# Mutating a minibinder against prostaglandin E synthase 3

The target was prostaglandin E synthase 3.

Target sequence: MQPASAKWYDRRDYVFIEFCVEDSKDVNVNFEKSKLTFSCLGGSDNFKHLNEIDLFQYIDPNDSKHKRTDRSILCCLRKGESGQSWPRLTKERAKLNWLSVDFNNWKDWEDDSDEDMSNFDRFSEDSPDSDDEKMPDLE

Starting binder sequence: PPRLYNIYEGIAYPRDQFSEREARRVAEEVLRRHGANAYAFTAVQFDRAMIDIRRRLKRVYERLKRAQ

A model of the two together, with the target as the first chain:
Amino acid sequence: MQPASAKWYDRRDYVFIEFCVEDSKDVNVNFEKSKLTFSCLGGSDNFKHLNEIDLFQYIDPNDSKHKRTDRSILCCLRKGESGQSWPRLTKERAKLNWLSVDFNNWKDWEDDSDEDMSNFDRFSEDSPDSDDEKMPDLE
Amino acid sequence: PPRLYNIYEGIAYPRDQFSEREARRVAEEVLRRHGANAYAFTAVQFDRAMIDIRRRLKRVYERLKRAQ
Repeated sequence: MQPASAKWYDRRDYVFIEFCVEDSKDVNVNFEKSKLTFSCLGGSDNFKHLNEIDLFQYIDPNDSKHKRTDRSILCCLRKGESGQSWPRLTKERAKLNWLSVDFNNWKDWEDDSDEDMSNFDRFSEDSPDSDDEKMPDLE
Repeated sequence: PPRLYNIYEGIAYPRDQFSEREARRVAEEVLRRHGANAYAFTAVQFDRAMIDIRRRLKRVYERLKRAQ
């Protein structure tokens, strides 16, 4: 058995993972606070798939769900801490050959709705009162 | 004992749209814009750079998709 191909994207409150298995059977998705386990049978050849994913951050398993269609299995994970953009799906900083980013569904939600966060970070980090910034000018 | 992070090992991209070489070249442009050595990142800087790399890859993807 081998991992199914998957693609993912995140939103402010959710992480979405699509397991690309057509005509799947015996689908099982187990949500834990920091882990997702997916298994199924491939429809055309009954090939067994198993994915065990240690997640980047905590999710709420009780508010996470999945939906099977004939094309794929879409998982919706409720972020335990909303507003955190996930740099990767997984806890580890390792590339997985079965996992990719779903750019067709990816949105820069931080850009659309992050005016306060972006400006707030700028104010707390690099908002000097600018008189000292003129010292290099030495006019 | 620096904690060197190999940013190229963490890049996630759609493999049916980008070769690994293409994805790496885009990541290198983002790293150059950050003004940083690829191995000089703290854990927090690394994670932020990965988000920026993903944003840049997304923009390139959209440009290529429009050119089709």

All structures and binding effects described here were predicted by computation, not measured in a laboratory.

## Mutant 1: Y13V

The binder bearing Y13V was predicted to underperform the starting design. Tyr13, in the binder's first helix, had only grazed the target's Lys95, Ser100 and Val101, yet with valine the binder could not be placed reliably. Valine's poor fit in helices may have mattered more than those faint contacts.

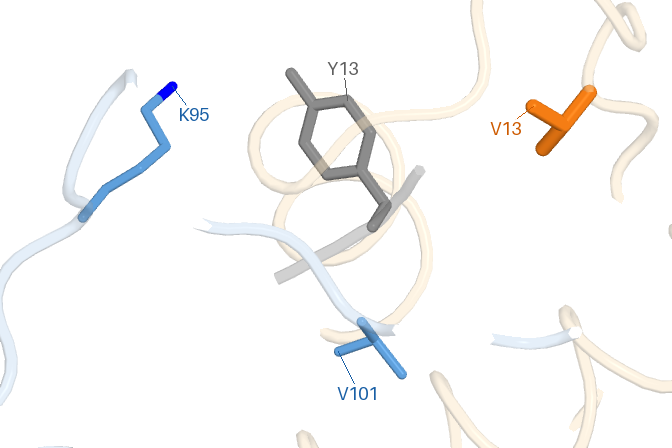
Y13V overlaid on the earlier pose, with the old side chain gray, the new one orange, and target residues Lys95 and Val101 blue. Here and below, any dashes link polar atoms that lie close in one sampled model; the text follows the consensus of the predictions, so the two can differ.

## Mutant 2: D47Q

For D47Q, the computed verdict was a loss. Asp47, in the binder's third helix, had rested against the target's Pro87 and formed salt bridges with its Arg88 and Arg93. Glutamine can hydrogen-bond but carries no charge to balance these arginines, which probably explained why no dependable binding arrangement emerged.

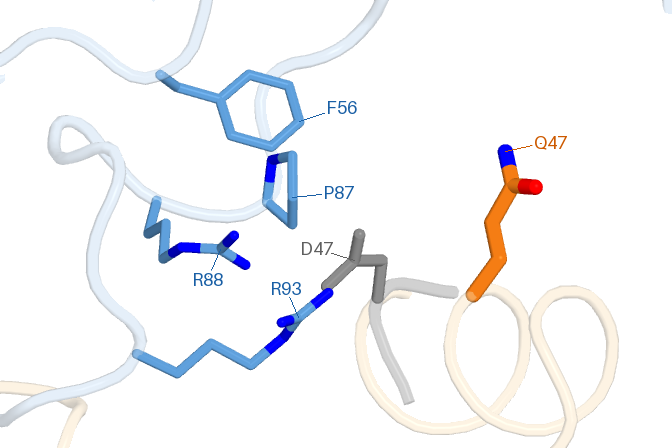
D47Q overlaid on the earlier pose, beside target Pro87, Arg88 and Arg93.

## Mutant 3: A12E

According to the model, A12E likely enhanced binding by a wide margin. Like the alanine before it, this first-helix glutamate lay against the target's Val101, but it also hydrogen-bonded to target Trp8. The binder shifted, and its Arg54 left Val101. A longer side chain able to accept a hydrogen bond plausibly helped, and this mutant became the running best.

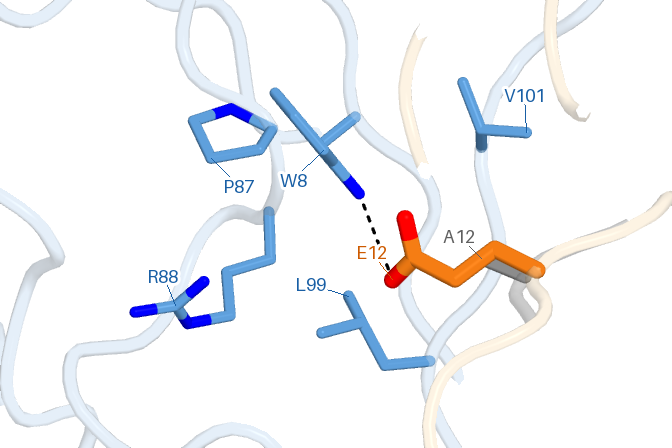
A12E in the new pose, with target Trp8 and Val101.

## Mutant 4: R33E

R33E weakened the predicted interaction. Arg33, in the binder's second helix, had brushed the target's Asp132, whereas glutamate found no lasting partner. Repulsion from this acidic stretch of the target was possible, though so marginal a contact offered little evidence.

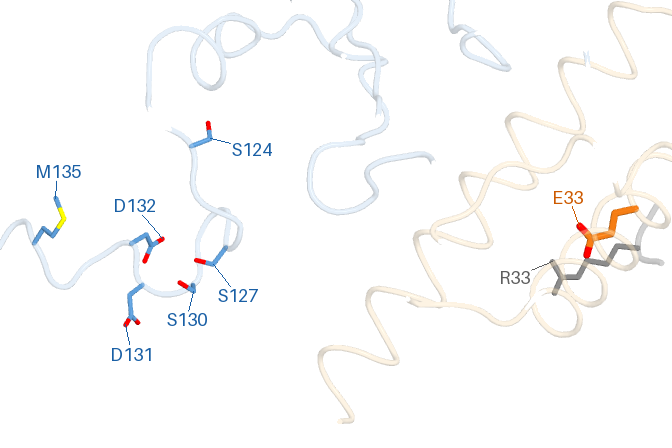
R33E near target Asp131 and Asp132.

## Mutant 5: I11D

Introduced into the running best, I11D produced a large loss in predicted binding and left the binder's placement uncertain. Its Ile11 had made only glancing contact with target Lys95, too little to explain the result. Replacing a hydrophobic residue with aspartate may have unsettled the first helix.

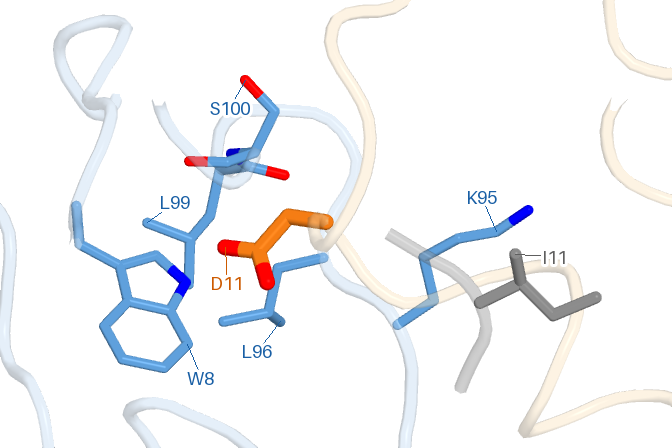
I11D overlaid on the earlier pose, near target Lys95 and Leu96.

## Mutant 6: R54L

The binder bearing R54L underperformed the running best in the model. Its third-helix Arg54 had hydrogen-bonded to the backbone of target Trp86 and Pro87 while leaning on Phe103 and Trp106. In a shifted pose, leucine kept the aromatic contacts and added target Val101, which apparently did not repay the lost hydrogen bonds.

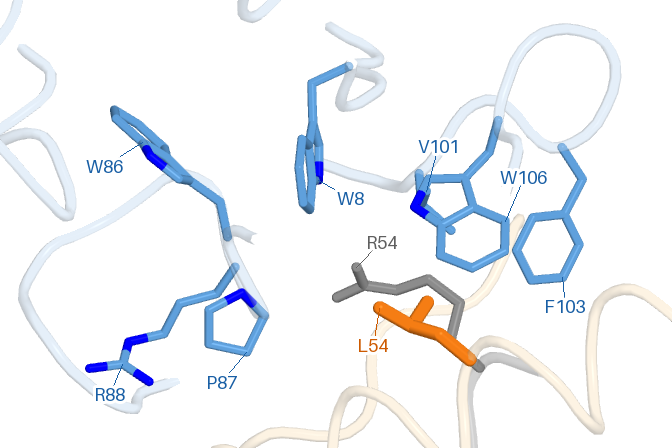
R54L among target Trp86, Pro87, Val101, Phe103 and Trp106.

## Mutant 7: G10L

The computed verdict on G10L was a gain. Gly10, in the binder's first helix, had scarcely reached the target, whereas leucine settled against its Arg93, Ala94 and Lys95. The binder moved and gained a backbone hydrogen bond between its Ala43 and target Arg93. Leucine may have both covered the loop's nonpolar atoms and steadied the helix. G10L was carried forward with A12E.

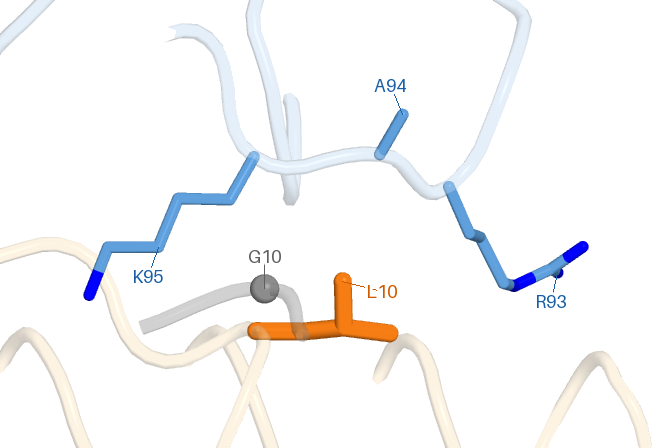
G10L beside target Arg93, Ala94 and Lys95.

## Mutant 8: R54M

From what the model said, R54M likely diminished binding. Methionine touched the target's Trp8, Pro87, Val101 and Trp106 but gave up arginine's backbone hydrogen bonds and its contact with Phe103. As the pose shifted, binder Glu12 packed against target Trp8, and binder Ile11 lost a backbone hydrogen bond to target Lys95. In this setting, the added packing seemed insufficient compensation.

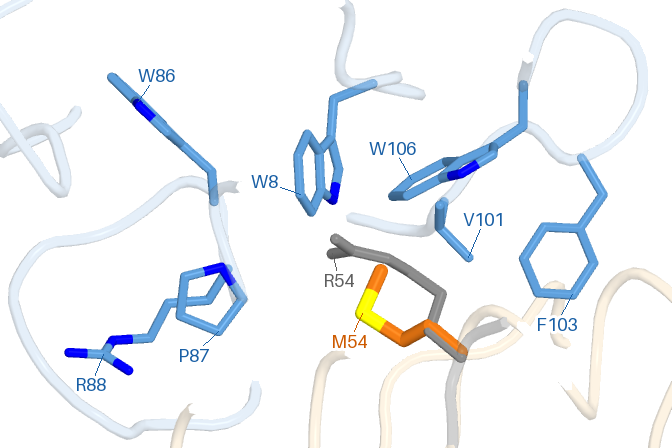
R54M among target Trp8, Pro87, Val101, Phe103 and Trp106.

## Mutant 9: A49V

A49V left the predicted interaction essentially alone and was not kept. Neither alanine nor valine at this third-helix position made sustained contact with the target, so the extra bulk presumably had nothing to grip.

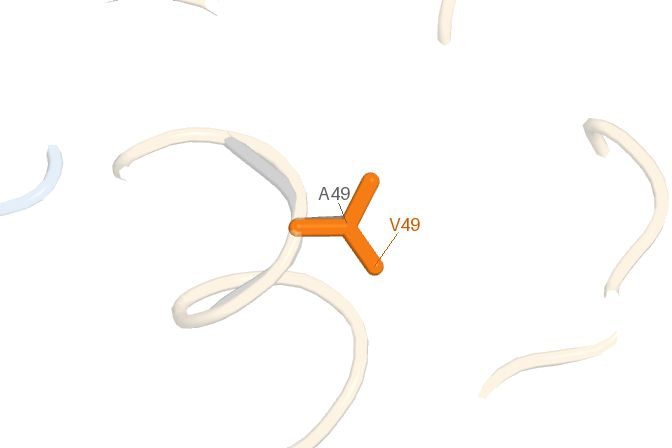
A49V in the new pose, with no target residue close enough to draw.

## Mutant 10: K58R

Introduced into the running best, K58R produced no clear change in modelled binding. Arginine preserved this third-helix position's packing against target Phe103 and Trp106 and its salt bridge with Asp108, though a hydrogen bond to the Trp106 backbone disappeared. Either long, positive side chain seemed adequate, and lysine stayed.

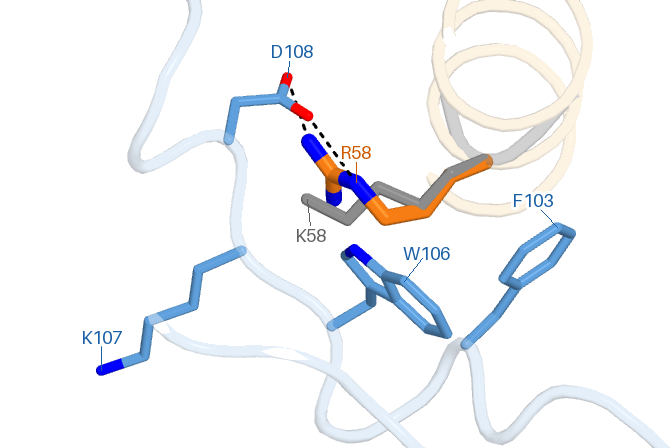
K58R in the new pose, with target Phe103, Trp106 and Asp108.

## Mutant 11: L10Y

The binder bearing L10Y fell short of the running best in the prediction. Tyrosine still met the target's Arg93 and Ala94 but not Lys95, which also lost its backbone hydrogen bond with binder Ile11. Binder Glu12 gained packing with target Trp8, and binder Arg55 a salt bridge with target Asp108. Even so, the rigid ring apparently suited the site less well than leucine.

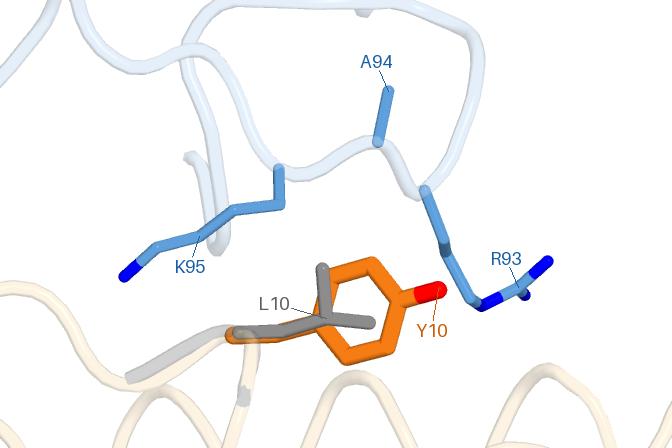
L10Y in the new pose, beside target Arg93, Ala94 and Lys95.

## Mutant 12: R59K

For R59K, the computed verdict was neutral, and arginine was retained. The binder's third-helix Arg59 had formed a salt bridge with target Asp111, while lysine held no regular contact. That bridge probably contributed little, as is common for charge pairs exposed to water.

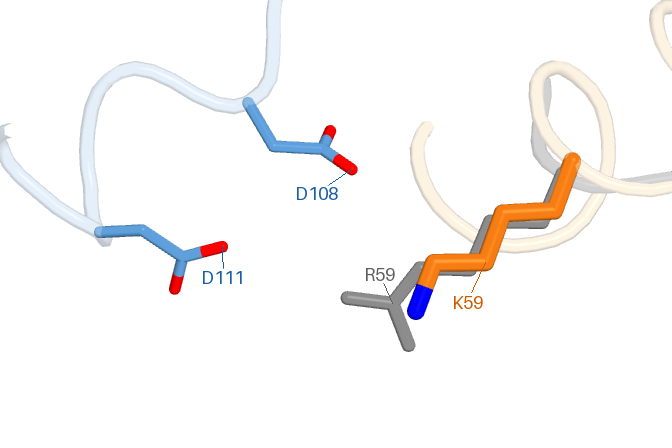
R59K near target Asp108 and Asp111.

## Mutant 13: R54L

The model indicated that R54L, now in a binder carrying Leu10, likely diminished binding. Leucine touched target Pro87 and Phe103 but lost Trp106 and arginine's backbone hydrogen bonds. Binder Met50 gained target Pro87, binder Glu12 traded packing on target Val101 for Trp8, and binder Ile11 lost its bond to target Lys95. Leucine again seemed a poor substitute for arginine's reach.

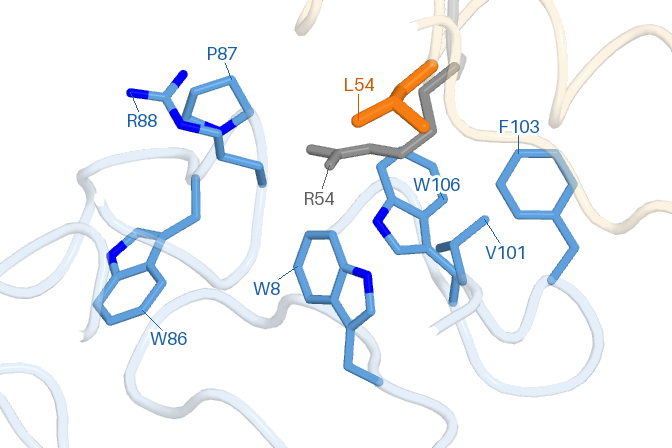
R54L among target Trp86, Pro87, Phe103 and Trp106.

## Mutant 14: P14F+R54M

P14F+R54M greatly strengthened the predicted interaction. In the binder's first helix, Phe14 lay against target Phe103, as proline had, while binder Met54 spanned the target's Pro87, Val101, Phe103 and Trp106. The pose changed, bringing binder Tyr13 against target Arg93 and Lys95, with a hydrogen bond to the Arg93 backbone. Binder Leu10 left target Arg93 and Ala94, and binder Ile11 lost its bond to Lys95.

R54M alone had hurt this same design, so P14F made the difference, at least alongside methionine. Removing proline may have relaxed the helix while supplying an aromatic partner for target Phe103. P14F was never tried alone, and both mutations were carried forward.

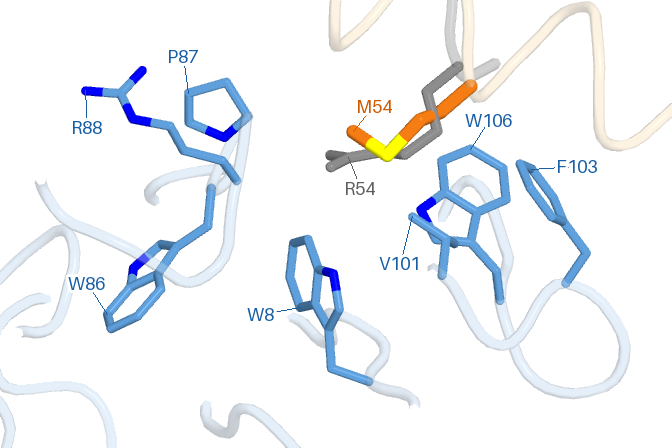
R54M, from the double mutant, among target Pro87, Val101, Phe103 and Trp106.

## Mutant 15: D47Y+R55M

Introduced into the running best, D47Y+R55M produced a large loss in predicted binding, with no trustworthy pose. These third-helix mutations removed the charges that had paired binder Asp47 with target Arg88 and Arg93, and binder Arg55 with target Asp108. The result echoed D47Q, although the damage could not be assigned to either mutation alone.

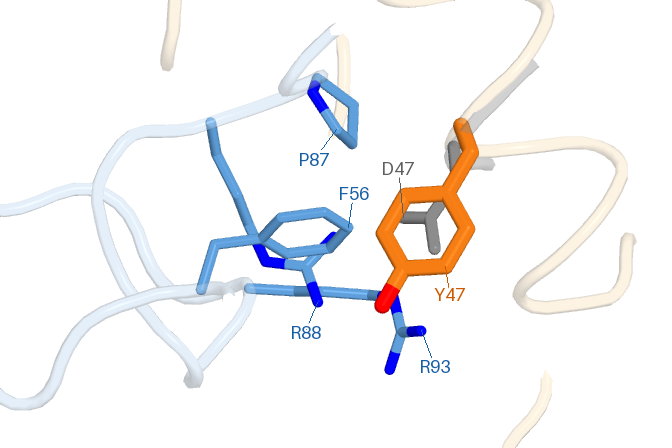
D47Y overlaid on the earlier pose, beside target Pro87, Arg88 and Arg93.

## Mutant 16: M54F

The binder bearing M54F was predicted to perform like the running best, so methionine stayed. Phenylalanine kept contact with the target's Pro87, Val101 and Trp106 and exchanged Phe103 for Trp8. With Phe14 in the binder, this hydrophobic patch appeared to accept either large nonpolar side chain.

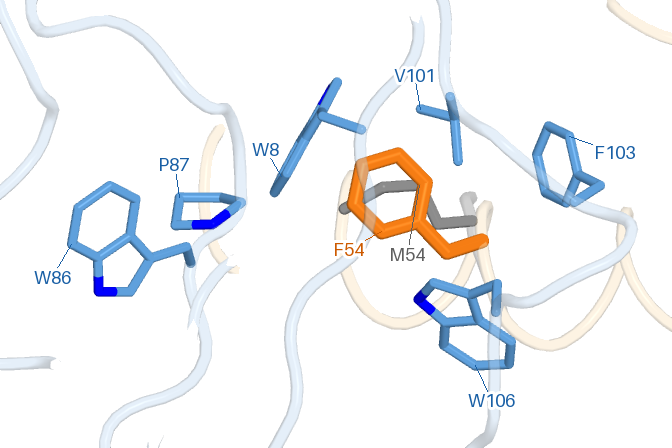
M54F among target Trp8, Pro87, Val101, Phe103 and Trp106.

## Mutant 17: R55K+L57V

The computed verdict on R55K+L57V was a heavy loss. In the binder's third helix, Lys55 kept the salt bridge to target Asp108 and added contact with Trp106, while binder Val57 still touched target Phe103. Binder Phe18 lost Phe103, and binder Phe14 gained target Val101. These modest changes did not readily explain the drop, though the shorter valine may have loosened the cluster around Phe103.

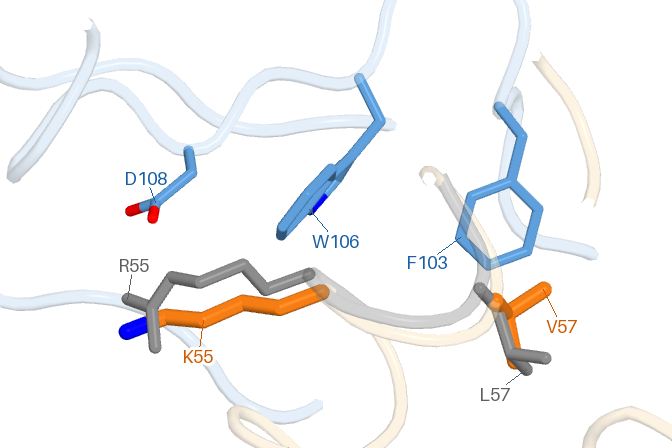
R55K+L57V in the new pose, with target Phe103, Trp106 and Asp108.

## Mutant 18: D47W+K58M

According to the model, D47W+K58M likely diminished binding severely, and no convincing complex emerged. Tryptophan put uncharged bulk where binder Asp47 had met the target's arginines. Methionine could not reproduce binder Lys58's hydrogen bonds to the backbone of target Phe103, Asn104 and Trp106. Either change, or both, could have been responsible.

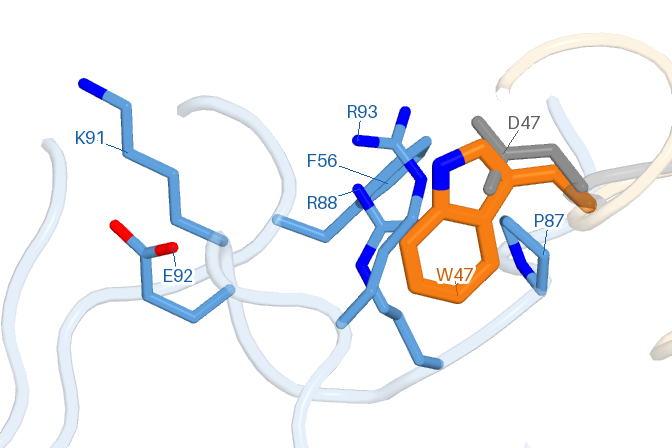
D47W overlaid on the earlier pose, beside target Pro87, Arg88 and Arg93.

## Mutant 19: A43Q

A43Q weakened the predicted interaction. Ala43, in the binder's third helix, had only skimmed target Arg93, whereas glutamine packed against it. The added contact did not explain the loss, and alanine was kept.

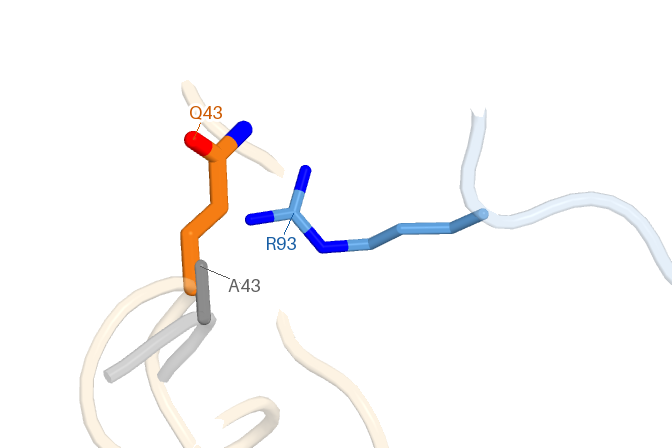
A43Q in the new pose, beside target Arg93.

## The best design and what the target wanted

The best design was mutant 14, carrying G10L+A12E+P14F+R54M. It was predicted to be far better than the start, with a confidently modelled interface.

Final binder sequence: PPRLYNIYELIEYFRDQFSEREARRVAEEVLRRHGANAYAFTAVQFDRAMIDIMRRLKRVYERLKRAQ

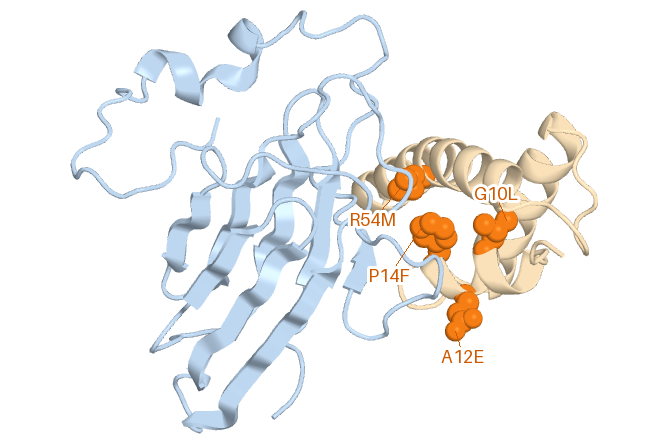
The final complex, with the target pale blue, the binder pale orange and the side chains changed from the start as orange spheres.

The predictions favored a hydrophobic cluster around target Phe103, supplied by binder Phe14, Phe18, Met54, Leu57 and Tyr61. Binder position 54 accepted methionine or phenylalanine once Phe14 was present, but with Pro14, arginine beat both leucine and methionine. In the first helix, the predictions preferred leucine at 10, isoleucine at 11, glutamate at 12 and tyrosine at 13, although their contacts changed as the pose moved.

Around that cluster, they favored complementary charges: binder Asp47 facing target Arg88 and Arg93, binder Arg55 facing target Asp108, and a long, positive side chain at binder position 58 beside target Trp106. Changes to avoid included removing the charge at 47, placing acids at 11 or 33, tyrosine at 10, valine at 13 or glutamine at 43, and the seemingly conservative pair R55K+L57V.